A tryptophan sits on a strand of the target, a hydrolase from Lactobacillaceae, among other nonpolar side chains. The binder designed against this surface was a nanobody of 123 residues.

Target sequence: MADKVVAHPLITIANIIWSFNPLTHLPQVLLVKRAYPPFEGHWALPETLLWRDESADAACIRLIKDKIGVRLSNSATEQLATFTDPDRVSGERALAIAYMTFLPTMPQLRAGYGATEVGWFSRLSVKSC

Starting binder: QVQLQESGGGLVQAGSSLRLACAATGSTSGIIFMGWYRQAPGKQRGMVAIITVNGRTFYADSVKGRFTISRDNAKNTVYLQMNSLKPEDTATYYCHAFYVPGPISLGVVFAYWGQGTQVTVSS

Predicted structure:
Amino acid sequence: MADKVVAHPLITIANIIWSFNPLTHLPQVLLVKRAYPPFEGHWALPETLLWRDESADAACIRLIKDKIGVRLSNSATEQLATFTDPDRVSGERALAIAYMTFLPTMPQLRAGYGATEVGWFSRLSVKSC
Amino acid sequence: QVQLQESGGGLVQAGSSLRLACAATGSTSGIIFMGWYRQAPGKQRGMVAIITVNGRTFYADSVKGRFTISRDNAKNTVYLQMNSLKPEDTATYYCHAFYVPGPISLGVVFAYWGQGTQVTVSS
């Protein structure tokens, strides 16, 4: 293999948080409206940067607390995948560690740092295929 | 885009079994869970069973112990094994998939539905 530069990526923790709507019984996913670039004003999965002194599992729980005001045990959350493509974030070398979290009861929500709104969604429009 | 095709419905006697299948085609790598919903005439569409990409399963109370959801990852197909069928299981059964298009996800989430397959259980 040719000589390569060692990566120093940002690491983000993203969480697919879902629950059942109590009236329709349809699954819904929790999204936040982003407060800052990139994609300011768009609905997206909640995410946070990984801190130097914490595990990804701990960051995932912190993400839920900080962004939506819900405290969870580690047992509610499962690591789903890591996303490492060099070009996945324009202008940044960034990895994402995605989690999936099931909430048996939809909690009261509040938007936290980095978000202007938070909500439960069954469906969103597609911008492109 | 994702397309869902159900099969396996029919008319059966109470106490019988049926196996529904739902094959997903297209851009399937972003599906995070699939499942089955059902709707009887005059009723709301209701959850029957869901299986996540990690294999965790959820069932409506009315079908626990009688129905089993499973997945064949190689075929992108989910199955609903329906045992000990009752007349109240009569409904149109819809395959459902929740799709998140990418890892950075801009919050674009898709709910895909199949066309439905009829299950009729006579007493």

Every structure and effect on binding here was computed, so each is a plausible guess rather than a measurement. Numbering runs sequentially along each chain, not by an antibody scheme. Each candidate carried swaps in the binder and replaced the running best only if it was predicted to do better.

## Candidate 1: Phe33Gln + Val108Ala

Phe33, in CDR1, lay against target Trp18 and Pro27, while Val108, in CDR3, grazed target Leu124 and Ser125. The pair was a predicted loss for binding. No reliable pose emerged, so new contacts could not be read, though polar glutamine may have suited this greasy patch poorly.

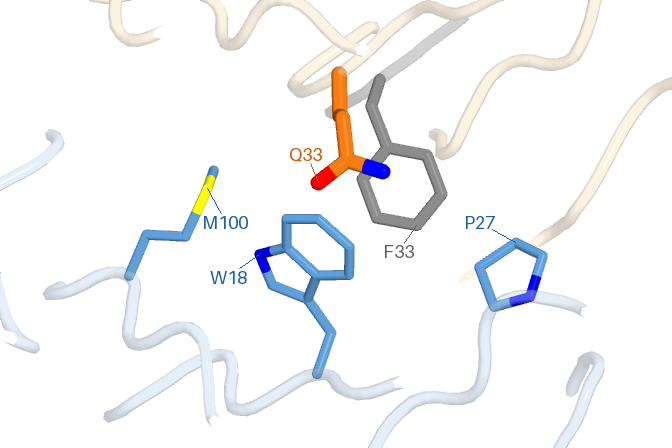
Phe33Gln near target Trp18, Pro27 and Met100, with the old side chain gray, the new one orange and target residues blue. Here and below, any dashes link polar atoms that lie close in one sampled model; the text follows the consensus of the predictions, so the two can differ.

## Candidate 2: His96Val

His96, at the base of CDR3, rested on target Pro27. If valine was introduced, binding was expected to weaken. Val96 made no consistent contact, probably because it was too short to reach.

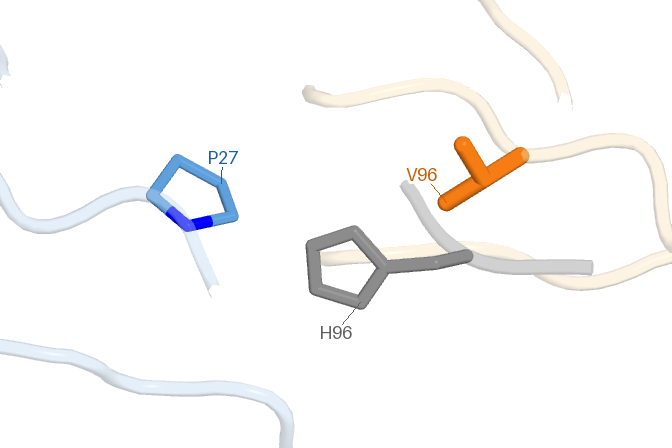
His96Val near target Pro27.

## Candidate 3: Leu106Pro + Ala111Asp

In CDR3, Leu106 leaned on target Phe39 and Ala111 brushed target Ser122. With these swaps, predicted affinity rose, and both entered the running best. Each new residue kept its predecessor's contact, while binder Pro103 gained target Ala14 and Ala96. Proline may have stiffened the loop favorably, but the credit could not be divided.

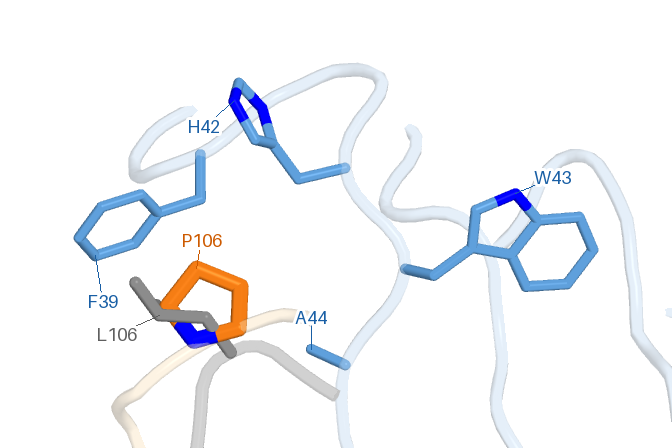
Leu106Pro near target Phe39, His42, Trp43 and Ala44.

## Candidate 4: Ile32Met + Pro106Tyr

Ile32, in CDR1, touched target Ile16, and Pro106 touched target Phe39. Swapped into the running best, the pair impaired modelled binding. Met32 kept its contact, and Tyr106 reached target Arg34, Phe39 and Ala44 and hydrogen-bonded to Glu47. Binder Pro103, however, left target Ala14 and Ala96. The bulky ring may have displaced the loop, although methionine could also have been responsible.

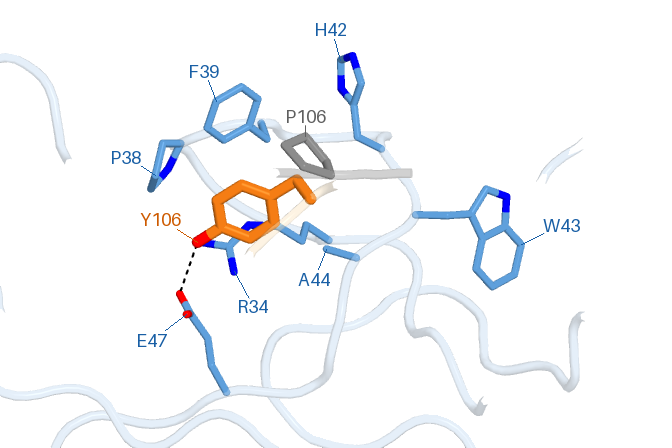
Pro106Tyr near target Arg34, Phe39, Ala44 and Glu47.

## Candidate 5: Pro106Val

Pro106 still rested on target Phe39. On this prediction, valine made binding about the same, and proline stayed. Val106 held that contact, suggesting that another compact nonpolar residue could serve. Binder Asn54 lost its hydrogen bond to target Glu78, and binder Pro103 lost target Ala14 and Ala96, at no evident cost.

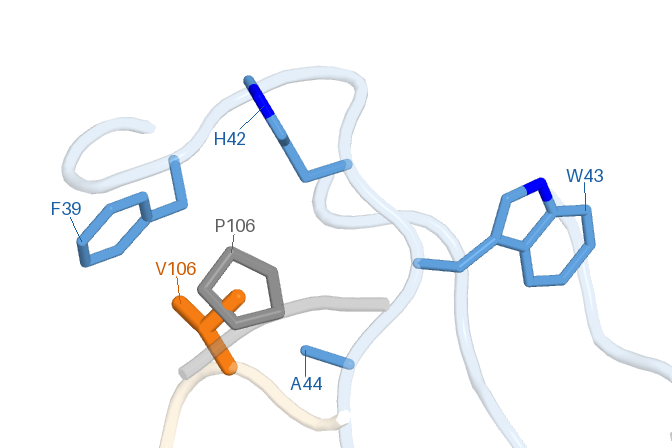
Pro106Val near target Phe39, His42, Trp43 and Ala44.

## Candidate 6: Phe98Leu

Phe98, in CDR3, contacted target Gln28, Val29 and Ser122. Computed against the running best, the swap was positive for binding and was carried forward. Leu98 sat on target Pro27 and Ser122. Binder Ile32 and Phe33 gained target Met100, and Phe33 also reached Val29, although binder His96 left target Pro27 and binder Val100 left target Leu45. Removing the ring probably let CDR1 settle closer.

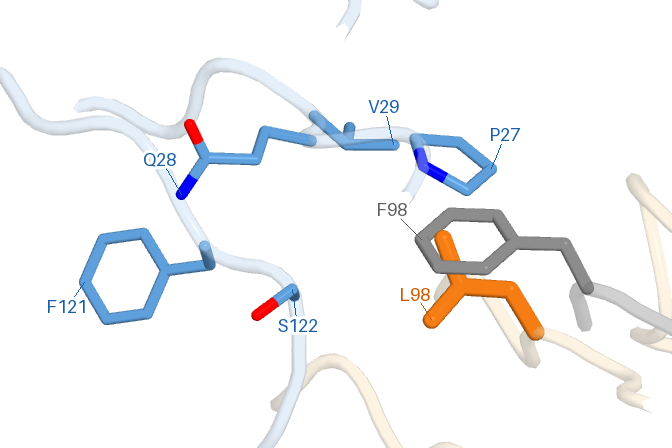
Phe98Leu near target Pro27, Gln28, Val29 and Ser122.

## Candidate 7: Phe33Met + Pro103Asn

Phe33 now spanned target Trp18, Pro27, Val29 and Met100. Pro103, in CDR3, nestled against target Ala14, Phe83 and Ala96, with a backbone hydrogen bond to Arg88. The pair was a large predicted loss. The binder shifted, with Met33 keeping only target Trp18 and Met100, and Asn103 touching only Arg88. Both swaps gave up nonpolar packing, a likely cause.

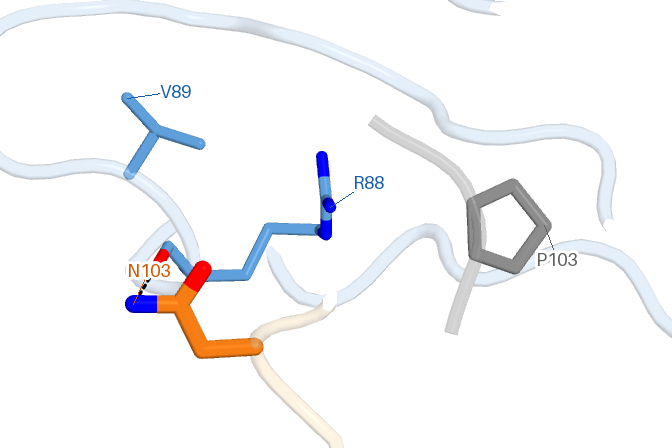
Pro103Asn near target Arg88 and Val89, with the old binder laid onto the new pose.

## Candidate 8: Arg56Tyr + His96Lys

Arg56, in CDR2, lay on target Phe102, and His96 now touched target Leu26. If both were replaced, binding was expected to weaken sharply. The complex had no trustworthy pose. A lysine charge beside leucine could have been costly, but neither swap was isolated.

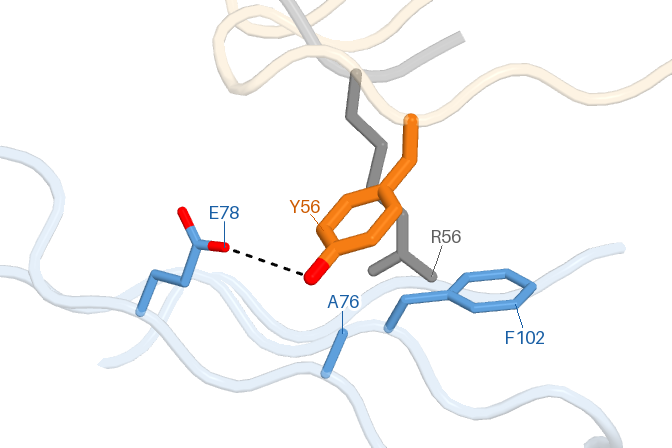
Arg56Tyr near target Ala76, Glu78 and Phe102.

## Candidate 9: Ser105Phe + Val108Glu

In CDR3, Ser105 skimmed target Trp43 and Ala44, and Val108 pressed on target Leu124. With these swaps, predicted affinity fell steeply. Phe105 found no stable partner, Glu108 only grazed target Leu31 and Trp43, and the binder's CDR1 loosened from target Val29 and Met100. A carboxylate was probably a poor replacement for valine among nonpolar neighbors.

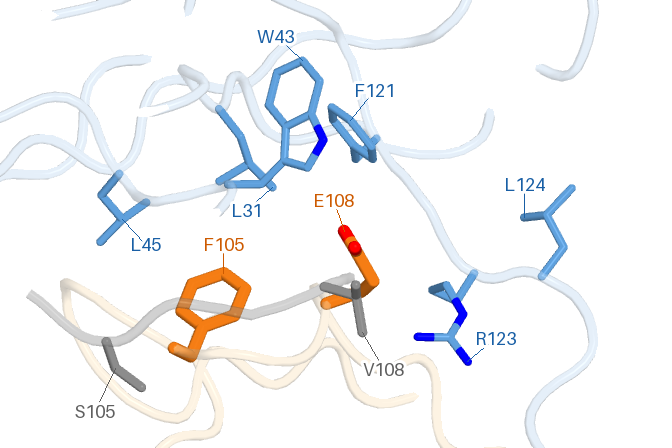
Val108Glu and Ser105Phe near target Leu31, Trp43, Leu45 and Leu124.

## Candidate 10: Asn54His + Phe58Trp

In CDR2, Asn54 hydrogen-bonded to target Glu78 and touched Leu80, while Phe58 covered target Trp18, Phe20 and Phe102. Swapped into the running best, the pair severely impaired modelled binding. Both new residues kept those partners, but the binder moved, and its Phe33 lost target Val29 and Met100. The larger side chains may have levered the interface apart.

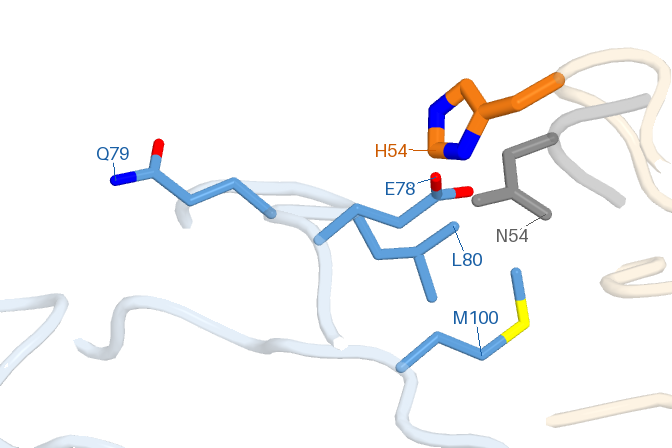
Asn54His near target Glu78, Leu80 and Met100.

## Candidate 11: Ile104Val + Phe110Tyr

In CDR3, Ile104 touched target Glu47 and Val89, its backbone hydrogen-bonding to Glu47. Phe110 lightly met target Ser122, Arg123 and Leu124. On this prediction, the pair made binding weaker. Val104 lay on target Arg88 and Val89, and Tyr110 only brushed Arg123. Losing the hold on target Glu47 may have mattered.

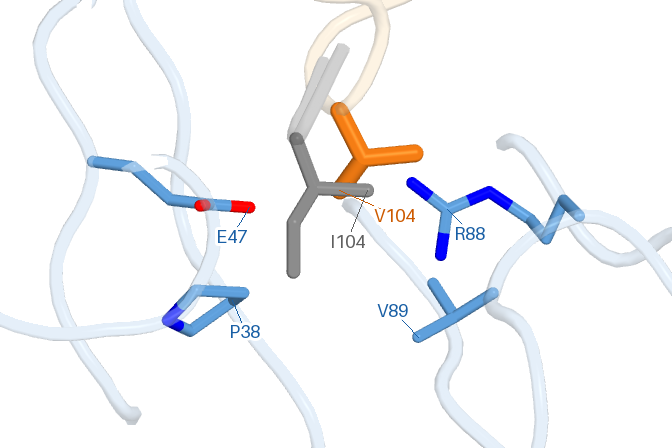
Ile104Val near target Glu47, Arg88 and Val89.

## Candidate 12: Phe33Trp

Phe33 bridged target Trp18, Pro27, Val29 and Met100. Computed against the running best, tryptophan was negative for binding. It retained only target Pro27, and binder Val53 and Asn54 came off target Leu80. The double ring was probably too large for a space that phenylalanine fitted.

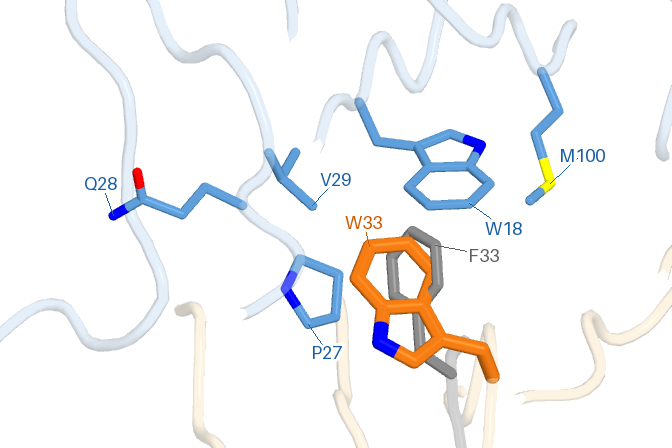
Phe33Trp near target Trp18, Pro27, Val29 and Met100.

## Candidate 13: Leu98Ile

Leu98 contacted target Pro27 and Ser122. The swap was predicted to be roughly neutral, so leucine stayed. Ile98 kept target Pro27, while CDR3 gained contacts with target Arg123 and lost some with Arg88 and Val89. A medium aliphatic side chain seemed sufficient, wherever it branched.

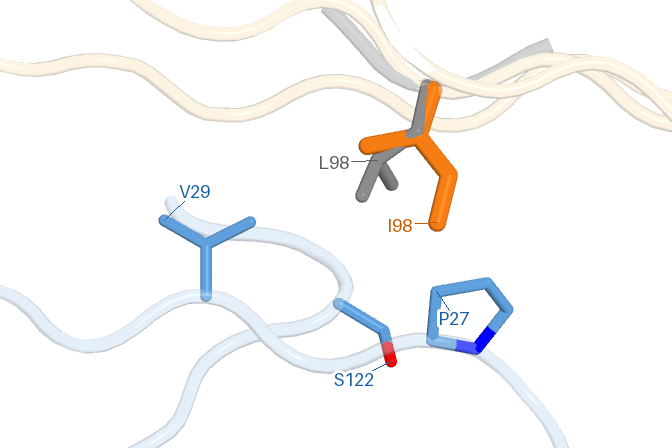
Leu98Ile near target Pro27, Val29 and Ser122.

## Candidate 14: Arg56Tyr + Gly102Leu

Arg56 lay on target Phe102, and Gly102, in CDR3, just reached target Leu45. If both swaps were introduced, binding was expected to weaken. Tyr56 hydrogen-bonded to target Glu78 instead, and Leu102 met target Ile16 and Phe83. Binder Val100 lost target Ile16 and Val29, so leucine may simply have crowded out a neighbor.

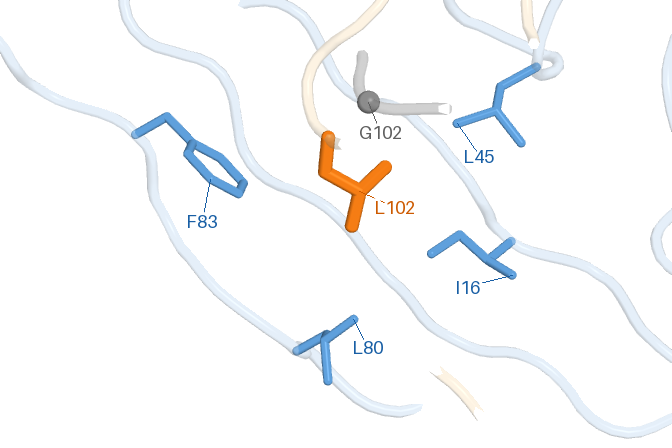
Gly102Leu near target Ile16, Leu45, Leu80 and Phe83.

## Candidate 15: Val108Ser + Val109Asn

Val108 touched target Leu124. Val109 sat against target Leu31, Phe121 and Ser122 and formed a backbone hydrogen bond with Leu124. With these swaps, predicted affinity dropped greatly. Ser108 took over the backbone bond, but Asn109 merely skimmed target Arg123. Polar side chains apparently could not replace the valines' hydrophobic packing.

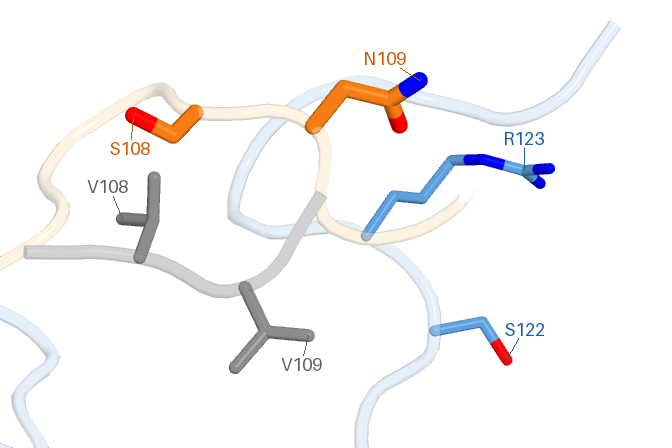
Val109Asn and Val108Ser near target Ser122 and Arg123, with the old binder laid onto the new pose.

## Candidate 16: Leu98Gly + Pro106Gly

Leu98 rested on target Pro27 and Ser122, and Pro106 on target Phe39 and His42. Swapped into the running best, the glycines greatly impaired modelled binding. The pose changed, Gly98 had no lasting contact, and Gly106 only grazed target Phe39 and Ala44. Lost packing and a floppier CDR3 were both plausible causes.

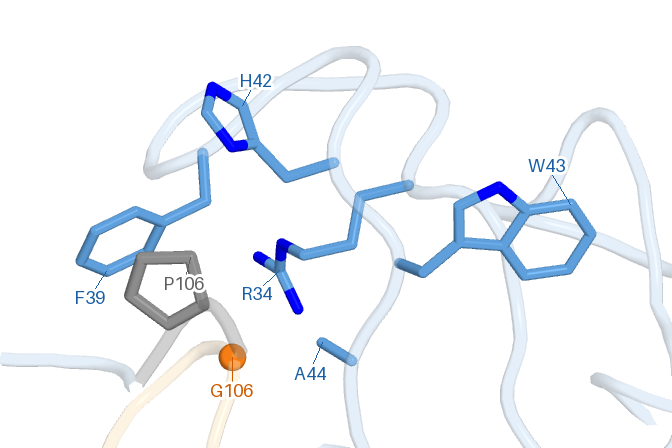
Pro106Gly near target Phe39, His42 and Ala44.

## Candidate 17: Asn54Glu

Asn54 hydrogen-bonded to target Glu78 and touched Leu80. On this prediction, glutamate made binding much weaker. Glu54 put its negative charge beside that of target Glu78, and the hydrogen bond disappeared. Repulsion was the likely reason.

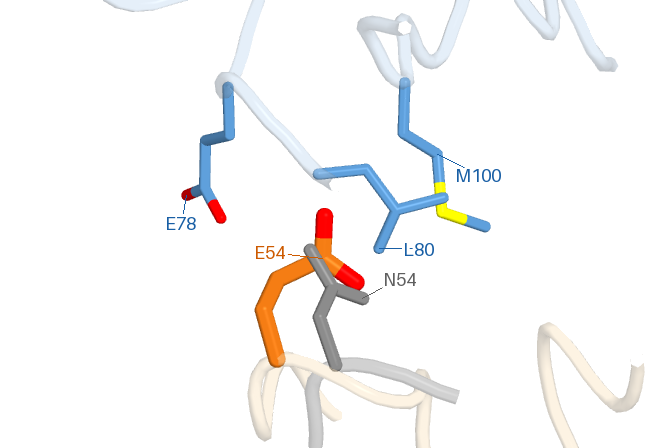
Asn54Glu near target Glu78, Leu80 and Met100.

## Candidate 18: Thr52Ala + Gly107Asn

Thr52, in CDR2, touched target Met100, and Gly107, in CDR3, shared a backbone hydrogen bond with target Trp43. Computed against the running best, the pair was strongly negative for binding. Both contacts survived, and Asn107 added target Ala44, yet binder Ile32 lost target Met100 and binder Phe33 lost target Val29. The contacts did not explain so large a drop.

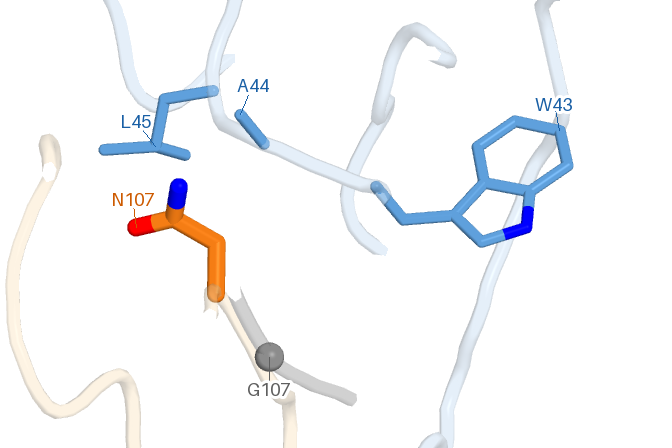
Gly107Asn near target Trp43, Ala44 and Leu45.

## What the target wants

The overall best was candidate 6, carrying Phe98Leu + Leu106Pro + Ala111Asp. It was predicted to bind far better than the start, with moderate confidence in the interface.

Final binder: QVQLQESGGGLVQAGSSLRLACAATGSTSGIIFMGWYRQAPGKQRGMVAIITVNGRTFYADSVKGRFTISRDNAKNTVYLQMNSLKPEDTATYYCHALYVPGPISPGVVFDYWGQGTQVTVSS

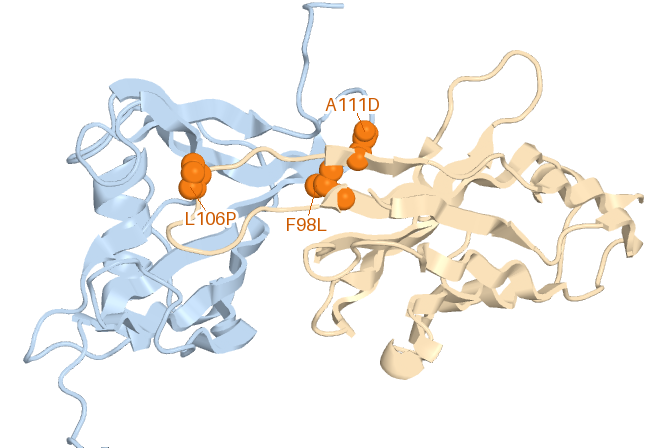
The final complex, with the target pale blue, the binder pale orange and side chains differing from the start as orange spheres.

The predictions favored close-fitting nonpolar side chains over the target's strands. Binder Phe33 covered target Trp18, Pro27, Val29 and Met100, with binder Ile32, Ile50 and Phe58 extending the packing. Leucine or isoleucine suited binder position 98, and histidine outdid valine at 96. Beside target Glu78, the preferred binder residue was the small, neutral hydrogen-bond donor Asn54.

Along CDR3, the predictions favored proline or valine at 106, against target Phe39. They also supported keeping binder Pro103, Ile104, Gly107, Val108 and Val109, which supplied packing and backbone hydrogen bonds, although these were changed only in paired swaps.

The clearest things to avoid were a negative charge at binder position 54 and tryptophan at 33. Paired swaps also argued against polar residues at 108 and 109, and against stripping 98 and 106 to glycine. New contacts from a larger side chain often came with losses elsewhere, so the predictions favored fit over bulk.